The target was an antitoxin Xre/MbcA/ParS toxin-binding domain-containing protein from Sphingomonas, possibly a single domain of it: MTDTIEDLYELGAMRASWHALAVRWAITPREMAAILPDGGIRNMTPPATTERRMRRMLALDHRLPFYDDADARAWLRTPIPQLGDLAPIDLLERGDAHVRELLRFAEWSFGR

The starting design was an 80-residue minibinder: MSRLARELAAAARRGGASPESIRESLPARVDFVLDHPDFSDDDFTKDTVAALRAKHNLSFLALLEVIYGLAQYRGERRAR

Folding the sequences together gives this model.
Amino acid sequence: MTDTIEDLYELGAMRASWHALAVRWAITPREMAAILPDGGIRNMTPPATTERRMRRMLALDHRLPFYDDADARAWLRTPIPQLGDLAPIDLLERGDAHVRELLRFAEWSFGR
Amino acid sequence: MSRLARELAAAARRGGASPESIRESLPARVDFVLDHPDFSDDDFTKDTVAALRAKHNLSFLALLEVIYGLAQYRGERRAR
């Protein structure tokens, strides 16, 4: 889309934020490869699907009402009855529609 | 008892369910919220969730049950 220096800088900052989030959430290499369409390979201009996935996960983190990262890690791996007993991490691995549903559920459950 | 618990019991009596059945299907999360004077229909923040968990010594799973149950109650109220 756009190749301006500002756009590349902002993309790099978003990716850095996502990788820091992946550390906080204890995302394993297997989980990262399943969650990101390109397997998490670093790229200055990643596919739009990978960028969208990263931004939605950052938005999800913003919604979580937990000070302790251990609680966020546990939430990610706790089945949600309202979502067919899938855990958040399972939904993140299934593609855009499931990721959107998870984000919507978090907004409904935790609010703003 | 709490206003939420009374409202749900009244609605269930109109539908034929007993108050005891309602309380058994709405675990302590309903009583807990209605006994917590600072709670409203507002969002769960890190501060309010931490206070909620600590005050009632909730396990993590119980905490999630309370949060999801309150979200469901809030959604049902707004849909009326």

The site comprised the target's L64–Y67 loop, helical residues D71, A74 and W75, nearby loop residues T78, I80 and Q82, and the C-terminal stretch from F105 to R112. The binder faced it mainly with helices 3 and 4 and the loop preceding them. All structures and effects on binding were computed, not measured. Each mutant was compared with the template, the best design up to that point.

## D47N

Within the binder, the D47N change greatly decreased predicted affinity. D47, in helix 3, had lain against target Y67 and hydrogen-bonded to it, whereas the mutant could not be placed reliably. Asparagine is similar in size but neutral, suggesting that the carboxylate mattered.

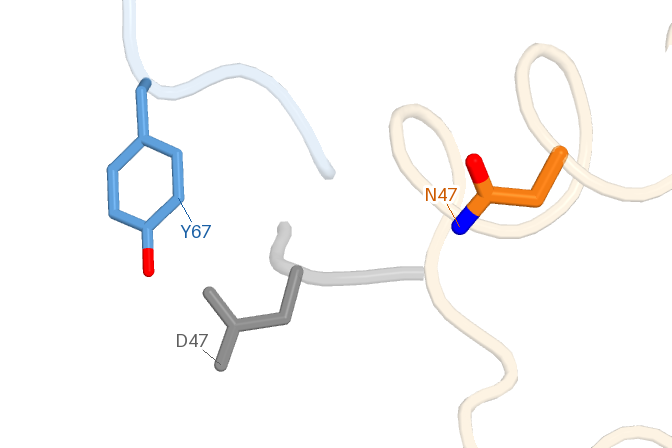
D47N overlaid on the template's pose near target Y67, with the old side chain gray, the new one orange and target residues blue. Dashes in these pictures mark polar contacts in a single prediction; the text follows the consensus of the predictions, so the two can differ.

## L63Q

Upon L63Q, the complex was predicted to form far less readily, with no dependable arrangement. L63, in helix 4, had only grazed target F66. A polar amide may have disturbed nonpolar packing there or within the binder.

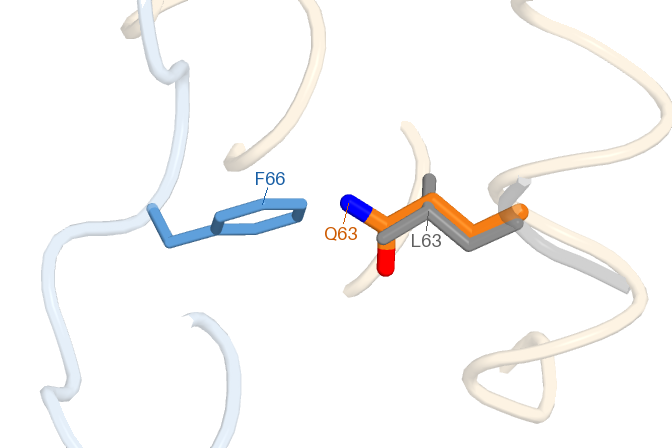
L63Q beside target F66.

## T45S

When T45S was introduced, the computed verdict was a large improvement, and this mutant became the template. The loop residue brushed target P65 both before and after losing its methyl group, so the contacts did not explain the gain.

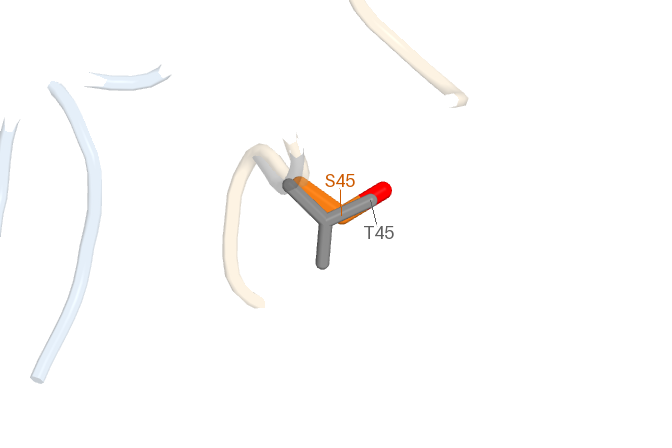
T45S, with no target residue near enough to be drawn.

## F60N

F60N appeared to leave modelled affinity much lower. The helix 4 phenylalanine had nestled among target F66, D71, A74 and W75. Small, polar asparagine presumably could not fill this largely hydrophobic patch, and the binder's position became uncertain.

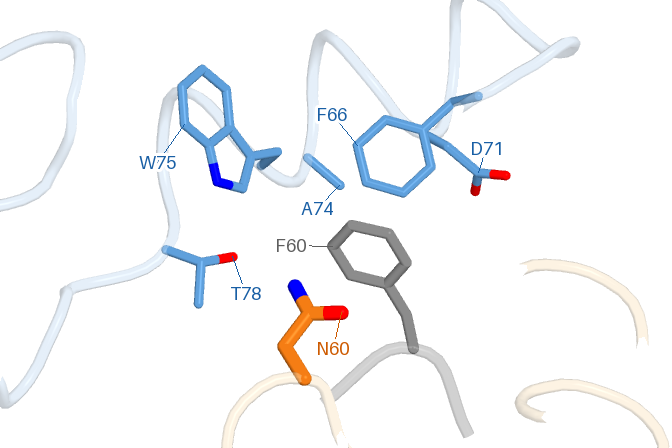
F60N overlaid on the template's pose, with target F66, D71, A74, W75 and T78.

## I67K

The complex bearing I67K was predicted to be far looser than with the template, and its geometry was unresolved. I67, in helix 4, had rested against target F110, where burying a charged amine would probably be costly.

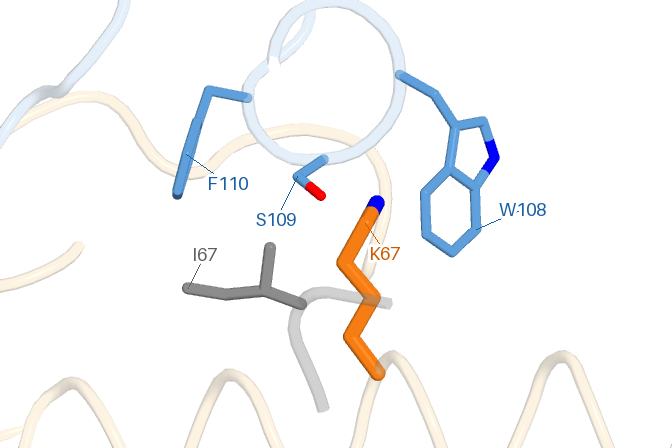
I67K with target W108, S109 and F110.

## F44L

The F44L change sharply decreased the binder's expected affinity. The loop phenylalanine had pressed against target F110, but leucine merely skimmed P65, S109 and F110. Hydrophobicity alone seemed insufficient without the broad aromatic face.

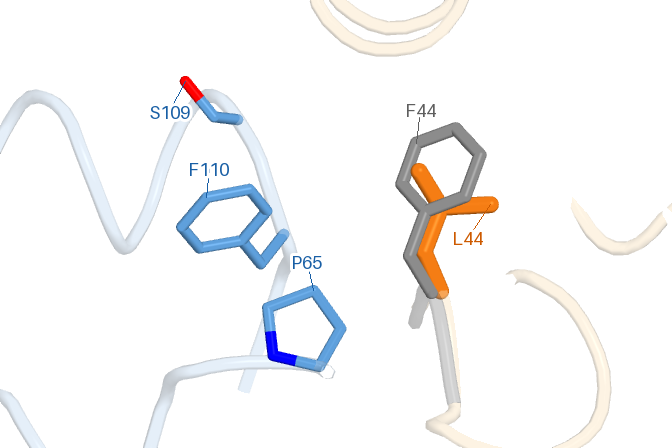
F44L with target P65, S109 and F110.

## V49L

Upon V49L, the modelled complex formed much less readily. Both side chains, in helix 3, met target P65, but binder Y68 lost a contact with target F110. The longer leucine may have shifted the binder, with consequences elsewhere in the interface.

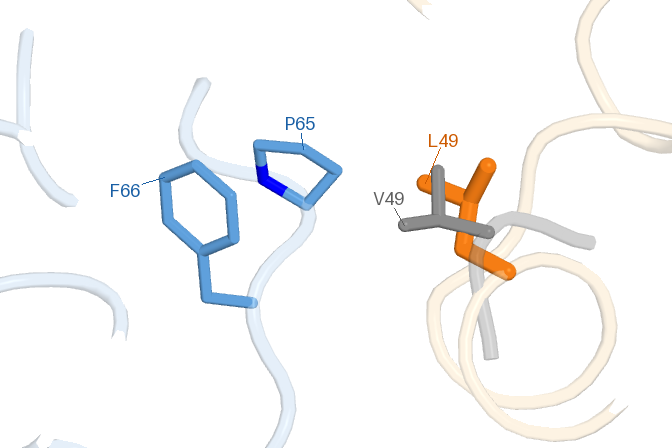
V49L beside target P65 and F66.

## R74A

With R74A introduced, the prediction was severe impairment. R74, in helix 4, had donated a hydrogen bond to the backbone of target W108. An alanine side chain cannot do so, and no credible binding mode emerged.

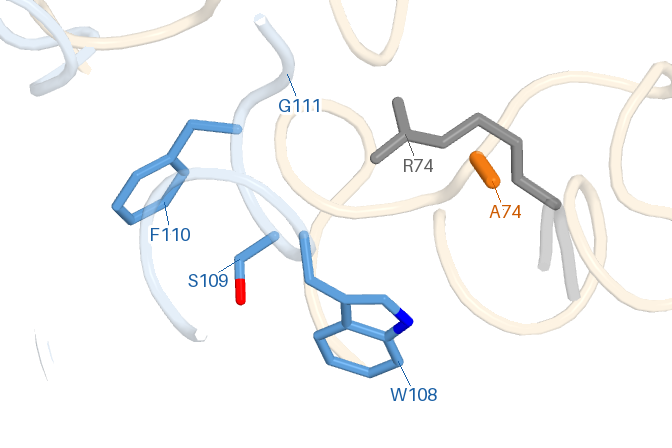
R74A overlaid on the template's pose, with target W108, S109, F110 and G111.

## K46T

K46T seemed to leave computed affinity far lower, with the binder's placement in doubt. The helix 3 lysine had stretched along target P65, F66 and Y67, a surface that short, branched threonine probably could not span.

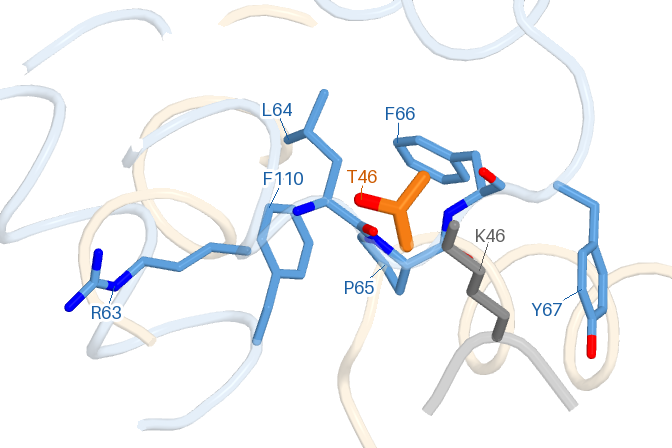
K46T overlaid on the template's pose, with target R63, L64, P65, F66, Y67 and F110.

## G15L

The complex bearing G15L was predicted to be tighter than with the template. Glycine, in helix 1, had scarcely reached target Q82, whereas leucine settled against both Q82 and W108, plausibly covering more nonpolar surface. T45S/G15L became the template.

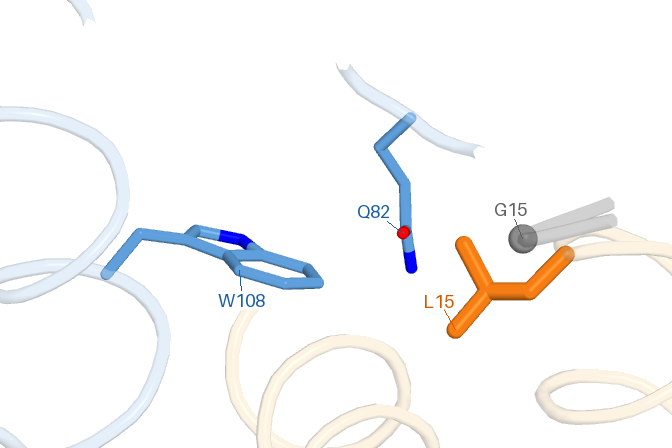
G15L with target Q82 and W108.

## R53Y

Within the binder, R53Y greatly reduced predicted affinity. R53, in helix 3, had formed a salt bridge with target D71. The mutant had no well-defined position on the target, perhaps because neutral tyrosine could not preserve that charge pairing.

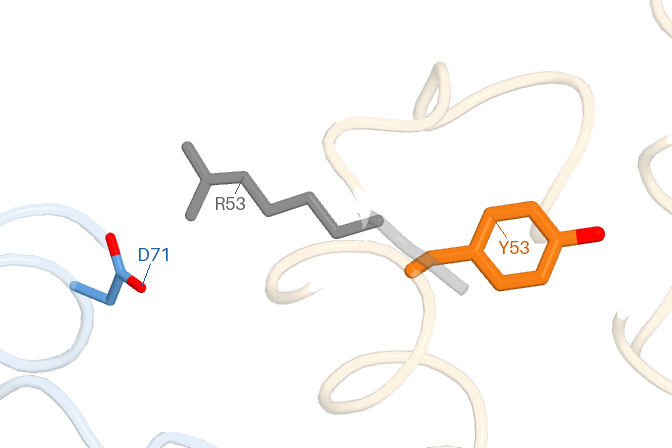
R53Y overlaid on the template's pose near target D71.

## R74V

Upon R74V, the complex was expected to form less readily. Valine gave up the hydrogen bond to the target's W108 backbone and made no lasting contact instead. Binder D43 also lost its packing against target G111 and R112 and its hydrogen bond to the R112 backbone. The arginine may therefore have helped hold the target's C-terminus in place.

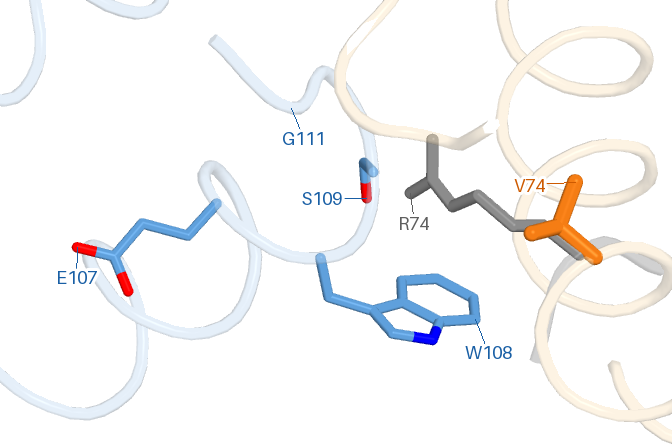
R74V with target E107, W108, S109 and G111.

## Q72V

When Q72V was introduced, the computed result was a large impairment, without a trustworthy model of the complex. In the template, Q72 of helix 4 lay against target W108. Valine may have been too short to reach the indole, and it also suits helices less well.

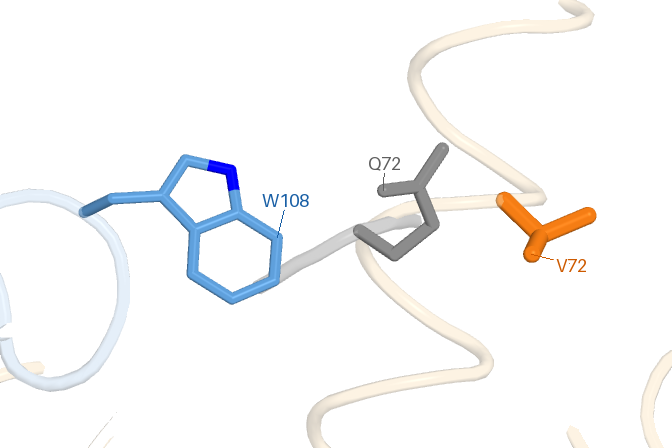
Q72V overlaid on the template's pose near target W108.

## K46Y

K46Y appeared to leave predicted affinity much lower. No reliable arrangement replaced the lysine's contacts with target P65, F66 and Y67. Since both small threonine and bulky tyrosine fared poorly, the position probably favored a long, flexible chain, a positive charge, or both.

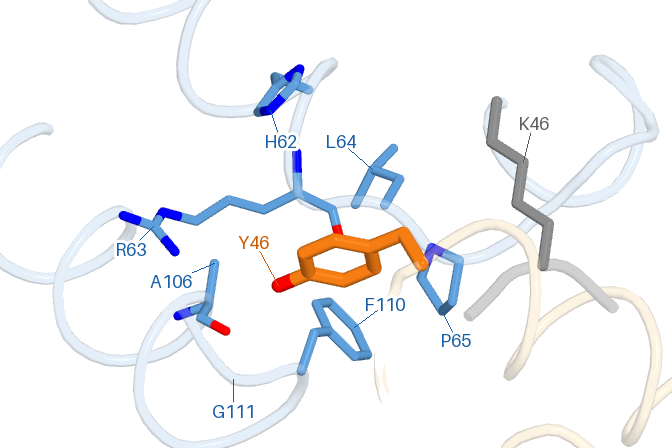
K46Y overlaid on the template's pose, with target H62, R63, L64, P65, A106, F110 and G111.

## V49L in the T45S/G15L template

The complex bearing V49L was again modelled as far looser than with its template. Leucine still met target P65, but this time binder D43 lost its contacts with target G111 and R112. In both backgrounds, the extra bulk seemed to unsettle the fit against the target's C-terminal stretch.

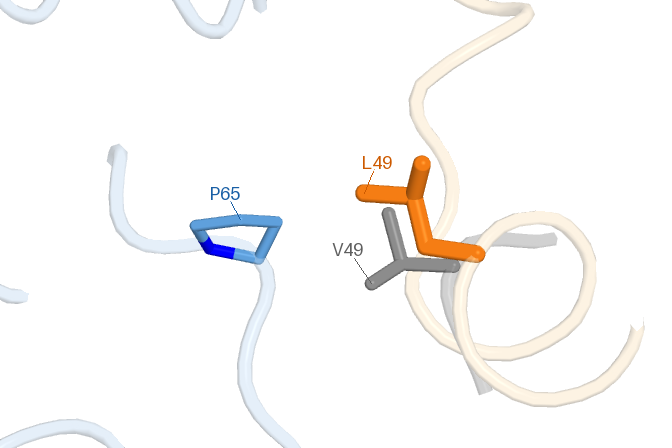
V49L beside target P65.

## R74Q

The R74Q change steeply decreased expected affinity, and the binder could not be positioned with confidence. Glutamine can donate hydrogen bonds, but it presumably lacked the reach or charge with which arginine engaged the target's W108 backbone.

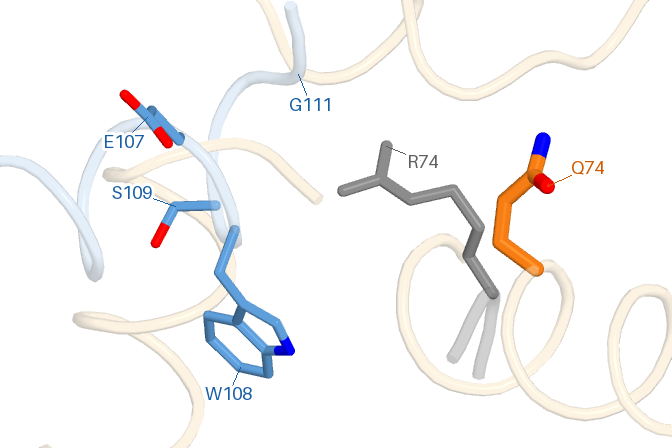
R74Q overlaid on the template's pose, with target E107, W108, S109 and G111.

## R74I

Upon R74I, the complex was predicted to form far less readily. Like valine, isoleucine kept no persistent hold on the target, and binder D43 came away from target G111 and R112. The contacts did not explain why valine had cost less, but every replacement here pointed to the value of a long, cationic donor.

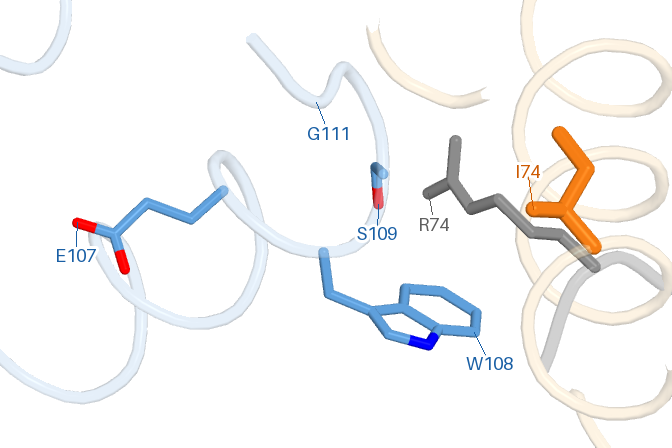
R74I with target E107, W108, S109 and G111.

## L63Y

With L63Y introduced, the computed verdict was heavy impairment, and no convincing complex was obtained. Leucine's marginal contact with target F66 hardly accounted for this. Together with L63Q, the result suggested a need for a nonpolar side chain of moderate size, possibly to support the binder's own fold.

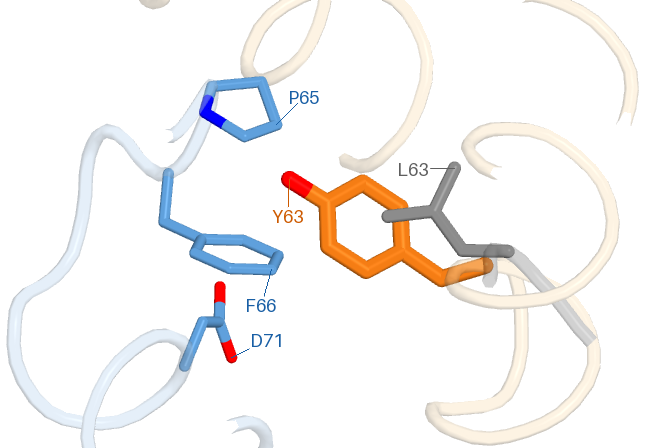
L63Y with target P65, F66 and D71.

## The final design and the target's preferences

The best design overall was T45S/G15L, which had a confidently modelled interface and was predicted to bind far better than the starting design: MSRLARELAAAARRLGASPESIRESLPARVDFVLDHPDFSDDDFSKDTVAALRAKHNLSFLALLEVIYGLAQYRGERRAR

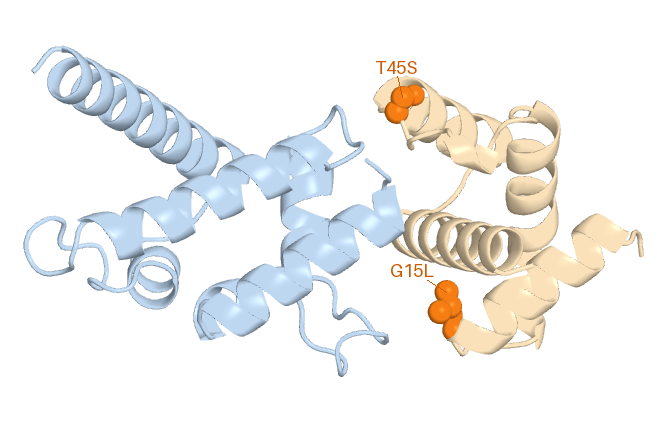
The final complex, with the target pale blue, the binder pale orange and the side chains that differ from the start as orange spheres.

The predictions favored close packing against the target's aromatic residues. On the binder, this meant phenylalanine at 60 for the F66/W75 patch, F44 and aliphatic I67 for F110, and L15 and Q72 for W108. Lysine at 46 and compact valine at 49 suited the target's P65 loop, with leucine at 63 and serine at 45 preferred at the margins. Binder L64, Y68 and A71 also contacted the target but were never varied.

Around this packing, the predictions favored specific charged partners: binder D47 for target Y67, R53 for target D71, and R74 for the target's W108 backbone. Binder D43, though untested, engaged the target's C-terminus. The changes to avoid, by the same predictions, were neutralizing D47, R53 or R74, placing polar side chains at 60, 63 or 67, enlarging 49, and substituting smaller or differently shaped residues at 44, 46 or 72.